# Side-chain substitutions in a nanobody against an ABM domain protein

The starting design was a 118-residue nanobody modelled against an ABM domain-containing protein from Botryosphaeriaceae. It sat mainly on a helical face, with CDR3 reaching toward a neighboring loop and strand. All structures and binding effects here were computed, and none was measured.

Target: MSGVTVIAVITPKAEHKAVALEGFSRLAAEVEKNEPDCTVFRIHETEEGEFVIFQQYKTKAAWEAHQNSEYSKKARASSEAAGGLAKEPSVKVFSSTGTAGFGPR

Starting nanobody: QVQLVESGGGLVQPGGSLRLSCVASGFTSSYDFMNWFRQAPGKEREFVAGVYYSDSTTYYADSVKGRFTVSRDDAKNTVYLQMNSLKPEDTGVYYCKRRDKYTGKSLWGQGTQVTVSS

Predicted complex (target, then binder):
Amino acid sequence: MSGVTVIAVITPKAEHKAVALEGFSRLAAEVEKNEPDCTVFRIHETEEGEFVIFQQYKTKAAWEAHQNSEYSKKARASSEAAGGLAKEPSVKVFSSTGTAGFGPR
Amino acid sequence: QVQLVESGGGLVQPGGSLRLSCVASGFTSSYDFMNWFRQAPGKEREFVAGVYYSDSTTYYADSVKGRFTVSRDDAKNTVYLQMNSLKPEDTGVYYCKRRDKYTGKSLWGQGTQVTVSS
């Protein structure tokens, strides 16, 4: 089974950005500890202040297991409780086109 | 078709109580929590309270802690918001909301009006 890439875009209200980043950092630590089939989990930020969480999983089932973990579920619930989001979250799940492009140098 | 329907709003005097209900139809496992929001005229929607389904943990905005309680009746696919010691500042349209964990898309109810007025 080929792996999947996931991009989640999450835009907290400006006054909650620092708290949100701390929450993403705690989530990333849980994923690193507990999910060996998640091979990449990185938090990025656009110039407009959106957080972009770039993720790679060995299988789609590994991503679904991530979404169903208790710490992921609680992170999603708490992000709304922290004063809400400025934009609706977006989640895209996709696969490589095969050999097009190149990977890490 | 998945829908959320709120009920139980009304006009109440300060210090009074109301219980709101949020009934979900077409329940699916893609939702892990139910949150309550409210919106006063001319203001943004704000988080009020919520419940996390896997262990029934409840959580509250500071402005409502000790006054509001969230509970569930899974047999009826219903989440309740018990509102006690109501203040004029609690006036607004109350919405329940879920978010799909796979797509990130929100599902909102239509809202129920709560008015706290002497």

Numbering is sequential along each chain and follows no antibody scheme. The binder's Phe33 (CDR1) lay against target Arg76, Ala77 and Glu80, while CDR2 met target Glu70, Lys73, Lys74 and Ala81. In CDR3, Lys97 and Arg99 formed salt bridges with target Glu80, and Tyr102 rested on target Trp63, Glu64 and Gln67. Each candidate was built on, and compared with, the best design so far, the incumbent.

## Candidate 1

With Ser54Gly in CDR2 and Gly104His in CDR3, predicted affinity rose, and both were kept. Gly54 gave up serine's hydrogen bond to target Glu70, while His104 packed against target Arg76, Pro89 and Val91, where glycine had offered almost nothing. Binder Thr57 and Tyr59 also gained contacts, although two salt bridges and a backbone hydrogen bond disappeared elsewhere. Filling the space at 104 plausibly helped, but neither substitution was tested alone.

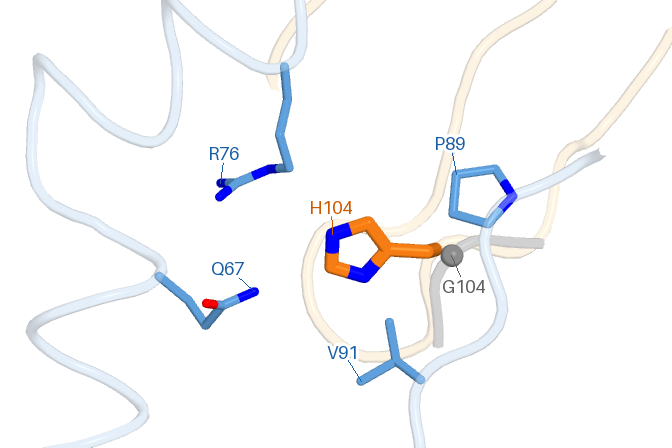
Gly104His near target Arg76, Pro89 and Val91, with the old side chain gray, the new one orange and target residues blue. These views use one predicted model apiece and draw its polar contacts as dashes; only those that persist from model to model count as bonds in the text.

## Candidate 2

Lys101Arg and Ser106Ala, both in CDR3, were favored by the calculation and joined the incumbent. Arg101 retained the backbone hydrogen bond to target Gln67 and lay against Gln67, Asn68 and Lys73. Its broad guanidinium group may have added enough packing to offset the nearby positive charges of target Lys73 and Arg76. Ala106 lost a hydrogen bond to target Glu88.

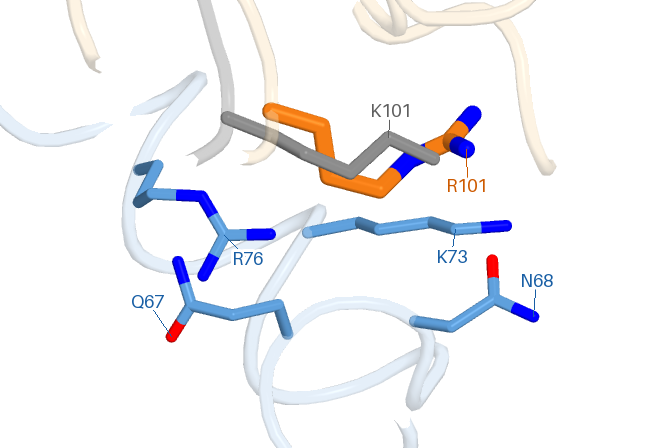
Lys101Arg beside target Gln67, Asn68, Lys73 and Arg76.

## Candidate 3

Predicted affinity rose with the CDR3 pair Lys97Arg and His104Met, which was carried forward. Arg97 preserved the salt bridge to target Glu80, though not one that lysine had by then made to Glu88. In the incumbent, His104 had hydrogen-bonded to target Gln67 and touched Val91; Met104 instead reached Ile10, Arg76, Pro89 and Val91. A flexible, nonpolar chain probably suited this largely hydrophobic patch, though the credit cannot be divided.

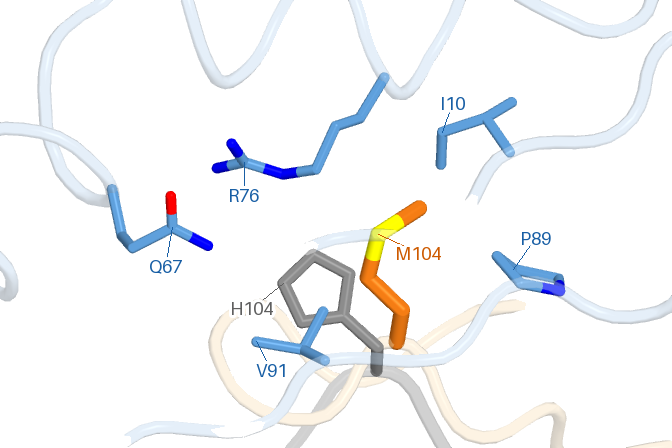
His104Met among target Ile10, Gln67, Arg76, Pro89 and Val91.

## Candidate 4

Arg101Ala with Tyr102Asn was strongly disfavored by the calculation. Both shorter side chains only grazed the target. Gone were arginine's contacts with target Gln67, Asn68 and Lys73, along with tyrosine's packing on Trp63, Glu64 and Gln67 and its hydrogen bond to Asn68. CDR3 had apparently lost much of its hold on that helix.

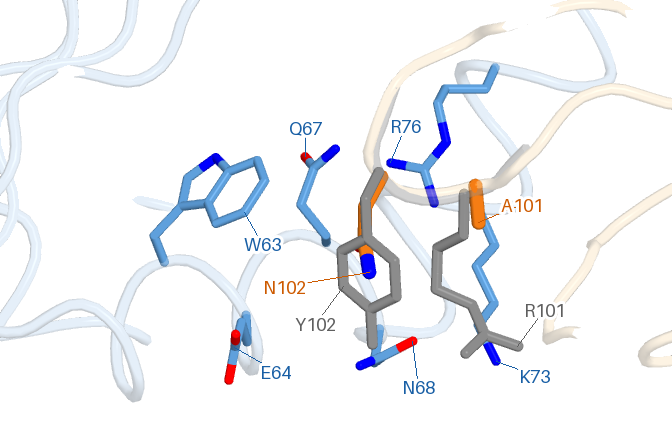
Arg101Ala and Tyr102Asn facing target Trp63, Glu64, Gln67, Asn68 and Lys73.

## Candidate 5

Asn35Leu in CDR1, together with Arg101Tyr, made predicted affinity fall sharply. Tyr101 kept the hydrogen bonds to target Gln67 and Asn68 but left Lys73. Leu35 pressed on target Glu80, while framework Phe37 and Phe47 lost contact with it. A nonpolar group crowding that carboxylate may have been costly.

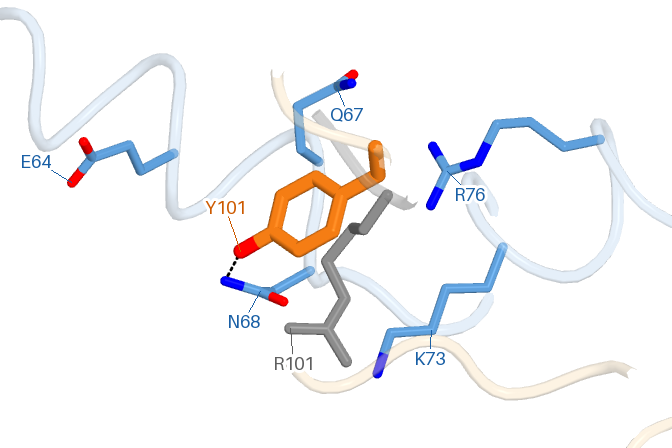
Arg101Tyr near target Gln67, Asn68 and Lys73.

## Candidate 6

The calculation heavily disfavored Tyr52Asp in CDR2 combined with Tyr102Gln, and no reliable binding arrangement emerged. Tyr52 had hydrogen-bonded to target Glu70 and covered Lys73, Lys74 and Ala77. Aspartate would offer less surface and could repel Glu70, while glutamine lacked the ring that had rested on target Trp63.

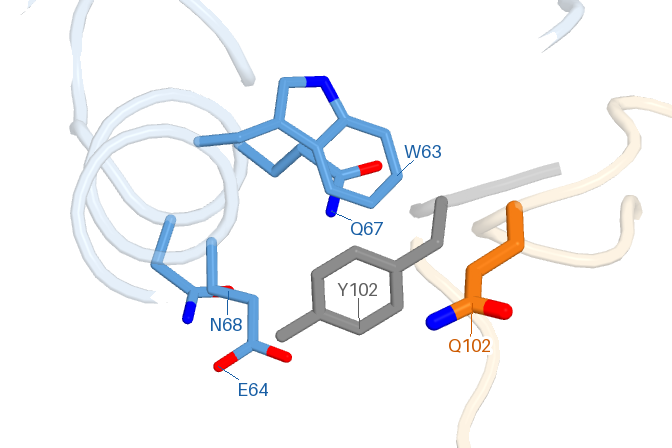
Tyr102Gln with target Trp63, Glu64, Gln67 and Asn68.

## Candidate 7

For Tyr59Ile in CDR2 plus Tyr102Ile, predicted affinity fell steeply. The nanobody could not be placed with confidence. Tyr59 had lain on target Ser78 and Ala81; branched isoleucine probably made a poor replacement for a flat ring, and at 102 it could not hydrogen-bond to target Asn68.

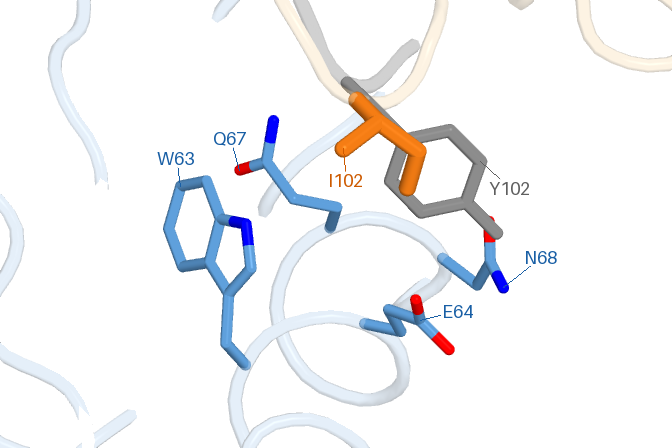
Tyr102Ile beside target Trp63, Glu64, Gln67 and Asn68.

## Candidate 8

Gly54Ser and Arg97Phe brought a large fall in predicted affinity. Ser54 regained its hydrogen bond to target Glu70, but Phe97 merely touched target Glu80, where arginine had paired with its charge. Binder Phe37 and Phe47 also lost that glutamate. The missing salt bridge seemed the likelier cause.

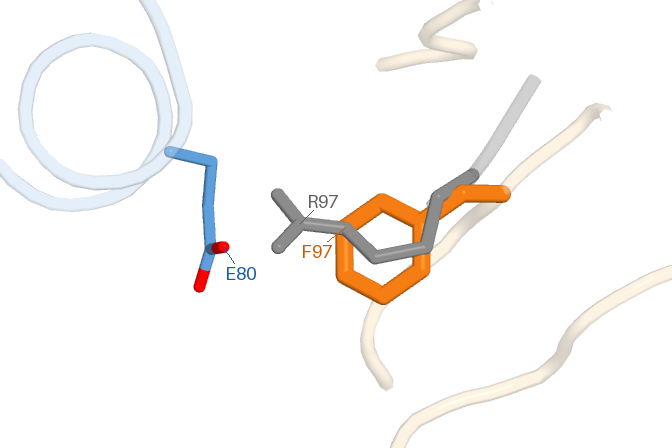
Arg97Phe next to target Glu80.

## Candidate 9

Arg101Lys and Met104Gly restored two starting residues and were strongly disfavored by the calculation. Lys101 still hydrogen-bonded to target Gln67 and Asn68, but Gly104 left the Ile10, Pro89 and Val91 patch nearly bare. The contacts of binder Phe33 shifted too, from target Arg76 and Ala77 to Glu80 and Ala81.

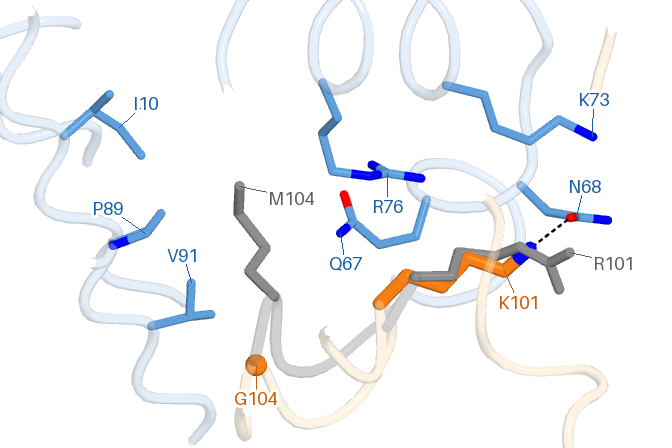
Arg101Lys and Met104Gly with target Ile10, Gln67, Asn68, Pro89 and Val91.

## Candidate 10

Predicted affinity dropped a long way with Tyr102His and Ala106Leu, and the binding position became uncertain. Histidine's smaller ring may not have spanned target Trp63 to Asn68 as tyrosine had. Ala106 had only brushed target Glu88, so leucine's effect remained unclear.

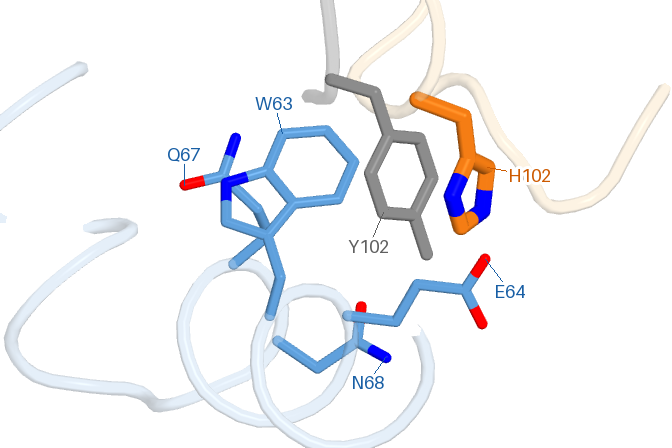
Tyr102His near target Trp63, Glu64, Gln67 and Asn68.

## Candidate 11

Tyr52Arg with Tyr59Arg was heavily disfavored by the calculation, leaving no dependable model of the complex. CDR2 lost both rings that had lain along the helix, and a positive charge at 52 may have been repelled by target Lys73 and Lys74.

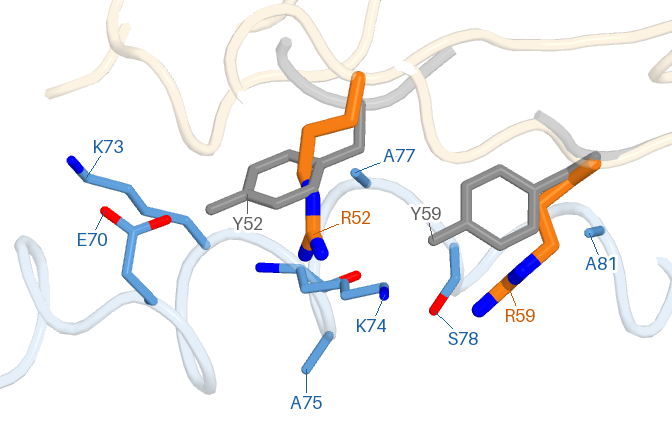
Tyr52Arg and Tyr59Arg laid onto the incumbent's pose, with target Glu70, Lys73, Lys74, Ser78 and Ala81.

## Candidate 12

When Phe33Leu in CDR1 accompanied Asp55Leu in CDR2, predicted affinity fell sharply. No convincing placement was found. Phe33 had covered target Arg76 and Ala77, which leucine might do less well, and Leu55 could not replace aspartate's salt bridge to target Lys74.

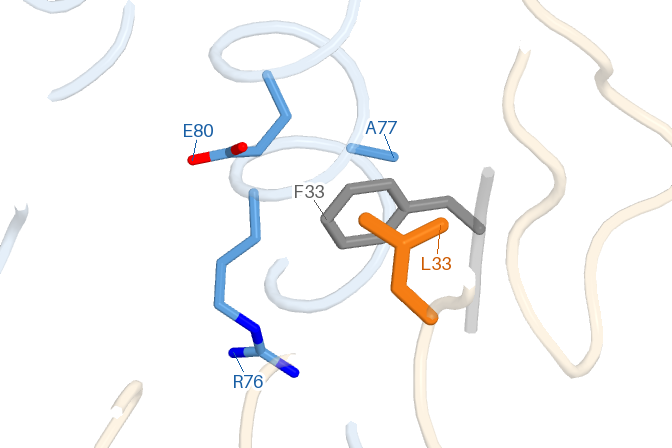
Phe33Leu by target Arg76, Ala77 and Glu80.

## Candidate 13

Tyr59Leu and Arg101Ser were strongly disfavored by the calculation, which settled on no clear binding mode. Leucine removed the ring over target Ser78 and Ala81, and serine was probably too short to reproduce arginine's reach across target Gln67, Asn68 and Lys73.

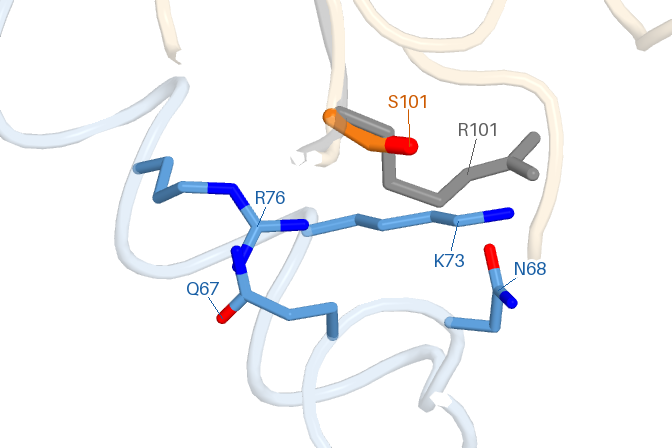
Arg101Ser facing target Gln67, Asn68, Lys73 and Arg76.

## Candidate 14

A large fall in predicted affinity followed Arg101Phe with Thr103Val. Phe101 lost target Asn68 and lay instead on Lys73, Arg76, Ala77 and Glu80, possibly displacing binder Phe33, Phe37 and Phe47, which each lost a contact there. Thr103 had scarcely met target Val91, and Val103 made no lasting contact.

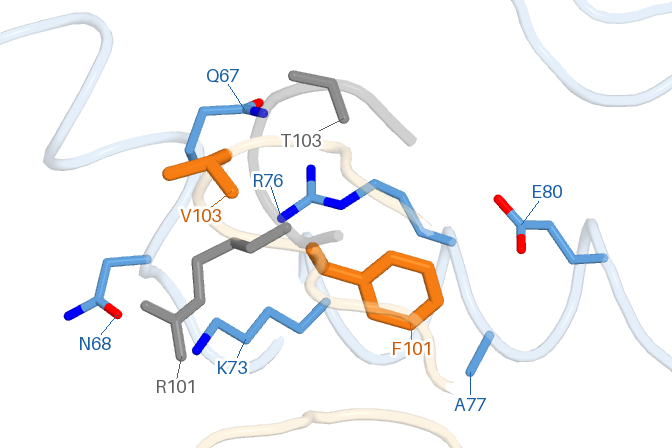
Arg101Phe and Thr103Val with target Gln67, Asn68, Lys73, Arg76, Ala77 and Glu80.

## Candidate 15

With Arg101Lys and Met104Ala, predicted affinity fell. Lys101 kept the hydrogen bonds to target Gln67 and Asn68 but packed less widely. Ala104 touched target Pro89, Ser90 and Val91 without reaching Ile10 or Arg76. The loss was milder than in candidate 9, which differed only in having glycine at 104, so even a methyl group appeared useful there.

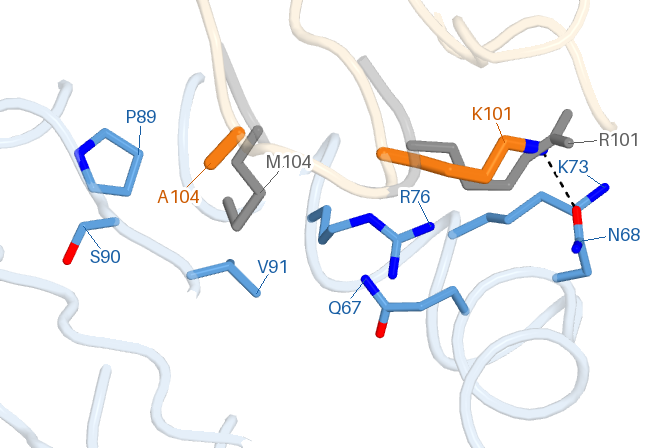
Arg101Lys and Met104Ala near target Gln67, Asn68, Pro89, Ser90 and Val91.

## Candidate 16

Arg101Gln plus Met104Gly was heavily disfavored by the calculation. Glycine again removed the side chain that had covered target Ile10, Pro89 and Val91. Unlike candidate 9, this one could not be positioned reliably, suggesting that glutamine at 101 held the loop less well than lysine.

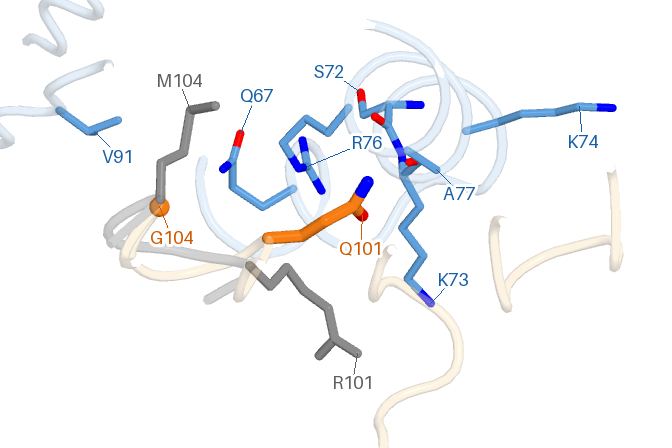
Arg101Gln and Met104Gly laid onto the incumbent's pose, with target Gln67, Lys73, Arg76 and Val91.

## The best design

Candidate 3 was the best overall, carrying Ser54Gly, Lys97Arg, Lys101Arg, Gly104Met and Ser106Ala. Its interface was modelled with confidence, and its predicted affinity was far above that of the start.

Its sequence: QVQLVESGGGLVQPGGSLRLSCVASGFTSSYDFMNWFRQAPGKEREFVAGVYYGDSTTYYADSVKGRFTVSRDDAKNTVYLQMNSLKPEDTGVYYCRRRDRYTMKALWGQGTQVTVSS

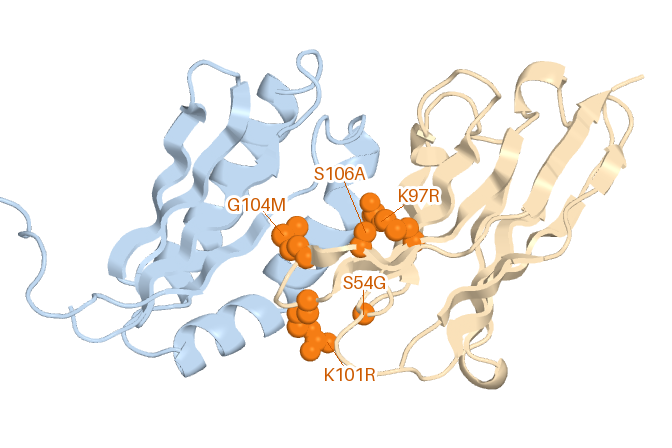
The whole final complex, with the target pale blue, the binder pale orange and side chains that differ from the start as orange spheres.

## What this target wants

Because substitutions came in pairs, most preferences at single positions are inferences. In CDR3, the predictions favored positive side chains at 97 and 99 to meet target Glu80 and Glu88, arginine at 101 across target Gln67, Asn68 and Lys73, and tyrosine at 102 against target Trp63 and Asn68. Position 104 did best with a long nonpolar side chain over target Ile10, Pro89 and Val91. Small residues sufficed at 54 and 106.

Along the target's helical face, the predictions favored keeping the binder's aromatic Phe33, Tyr52 and Tyr59, with Asp55 paired to target Lys74. They argued against shortening 101, 102 or 104, placing a ring at 101, charging the tyrosine positions of CDR2, or bringing nonpolar residues at 35 or 97 against target Glu80.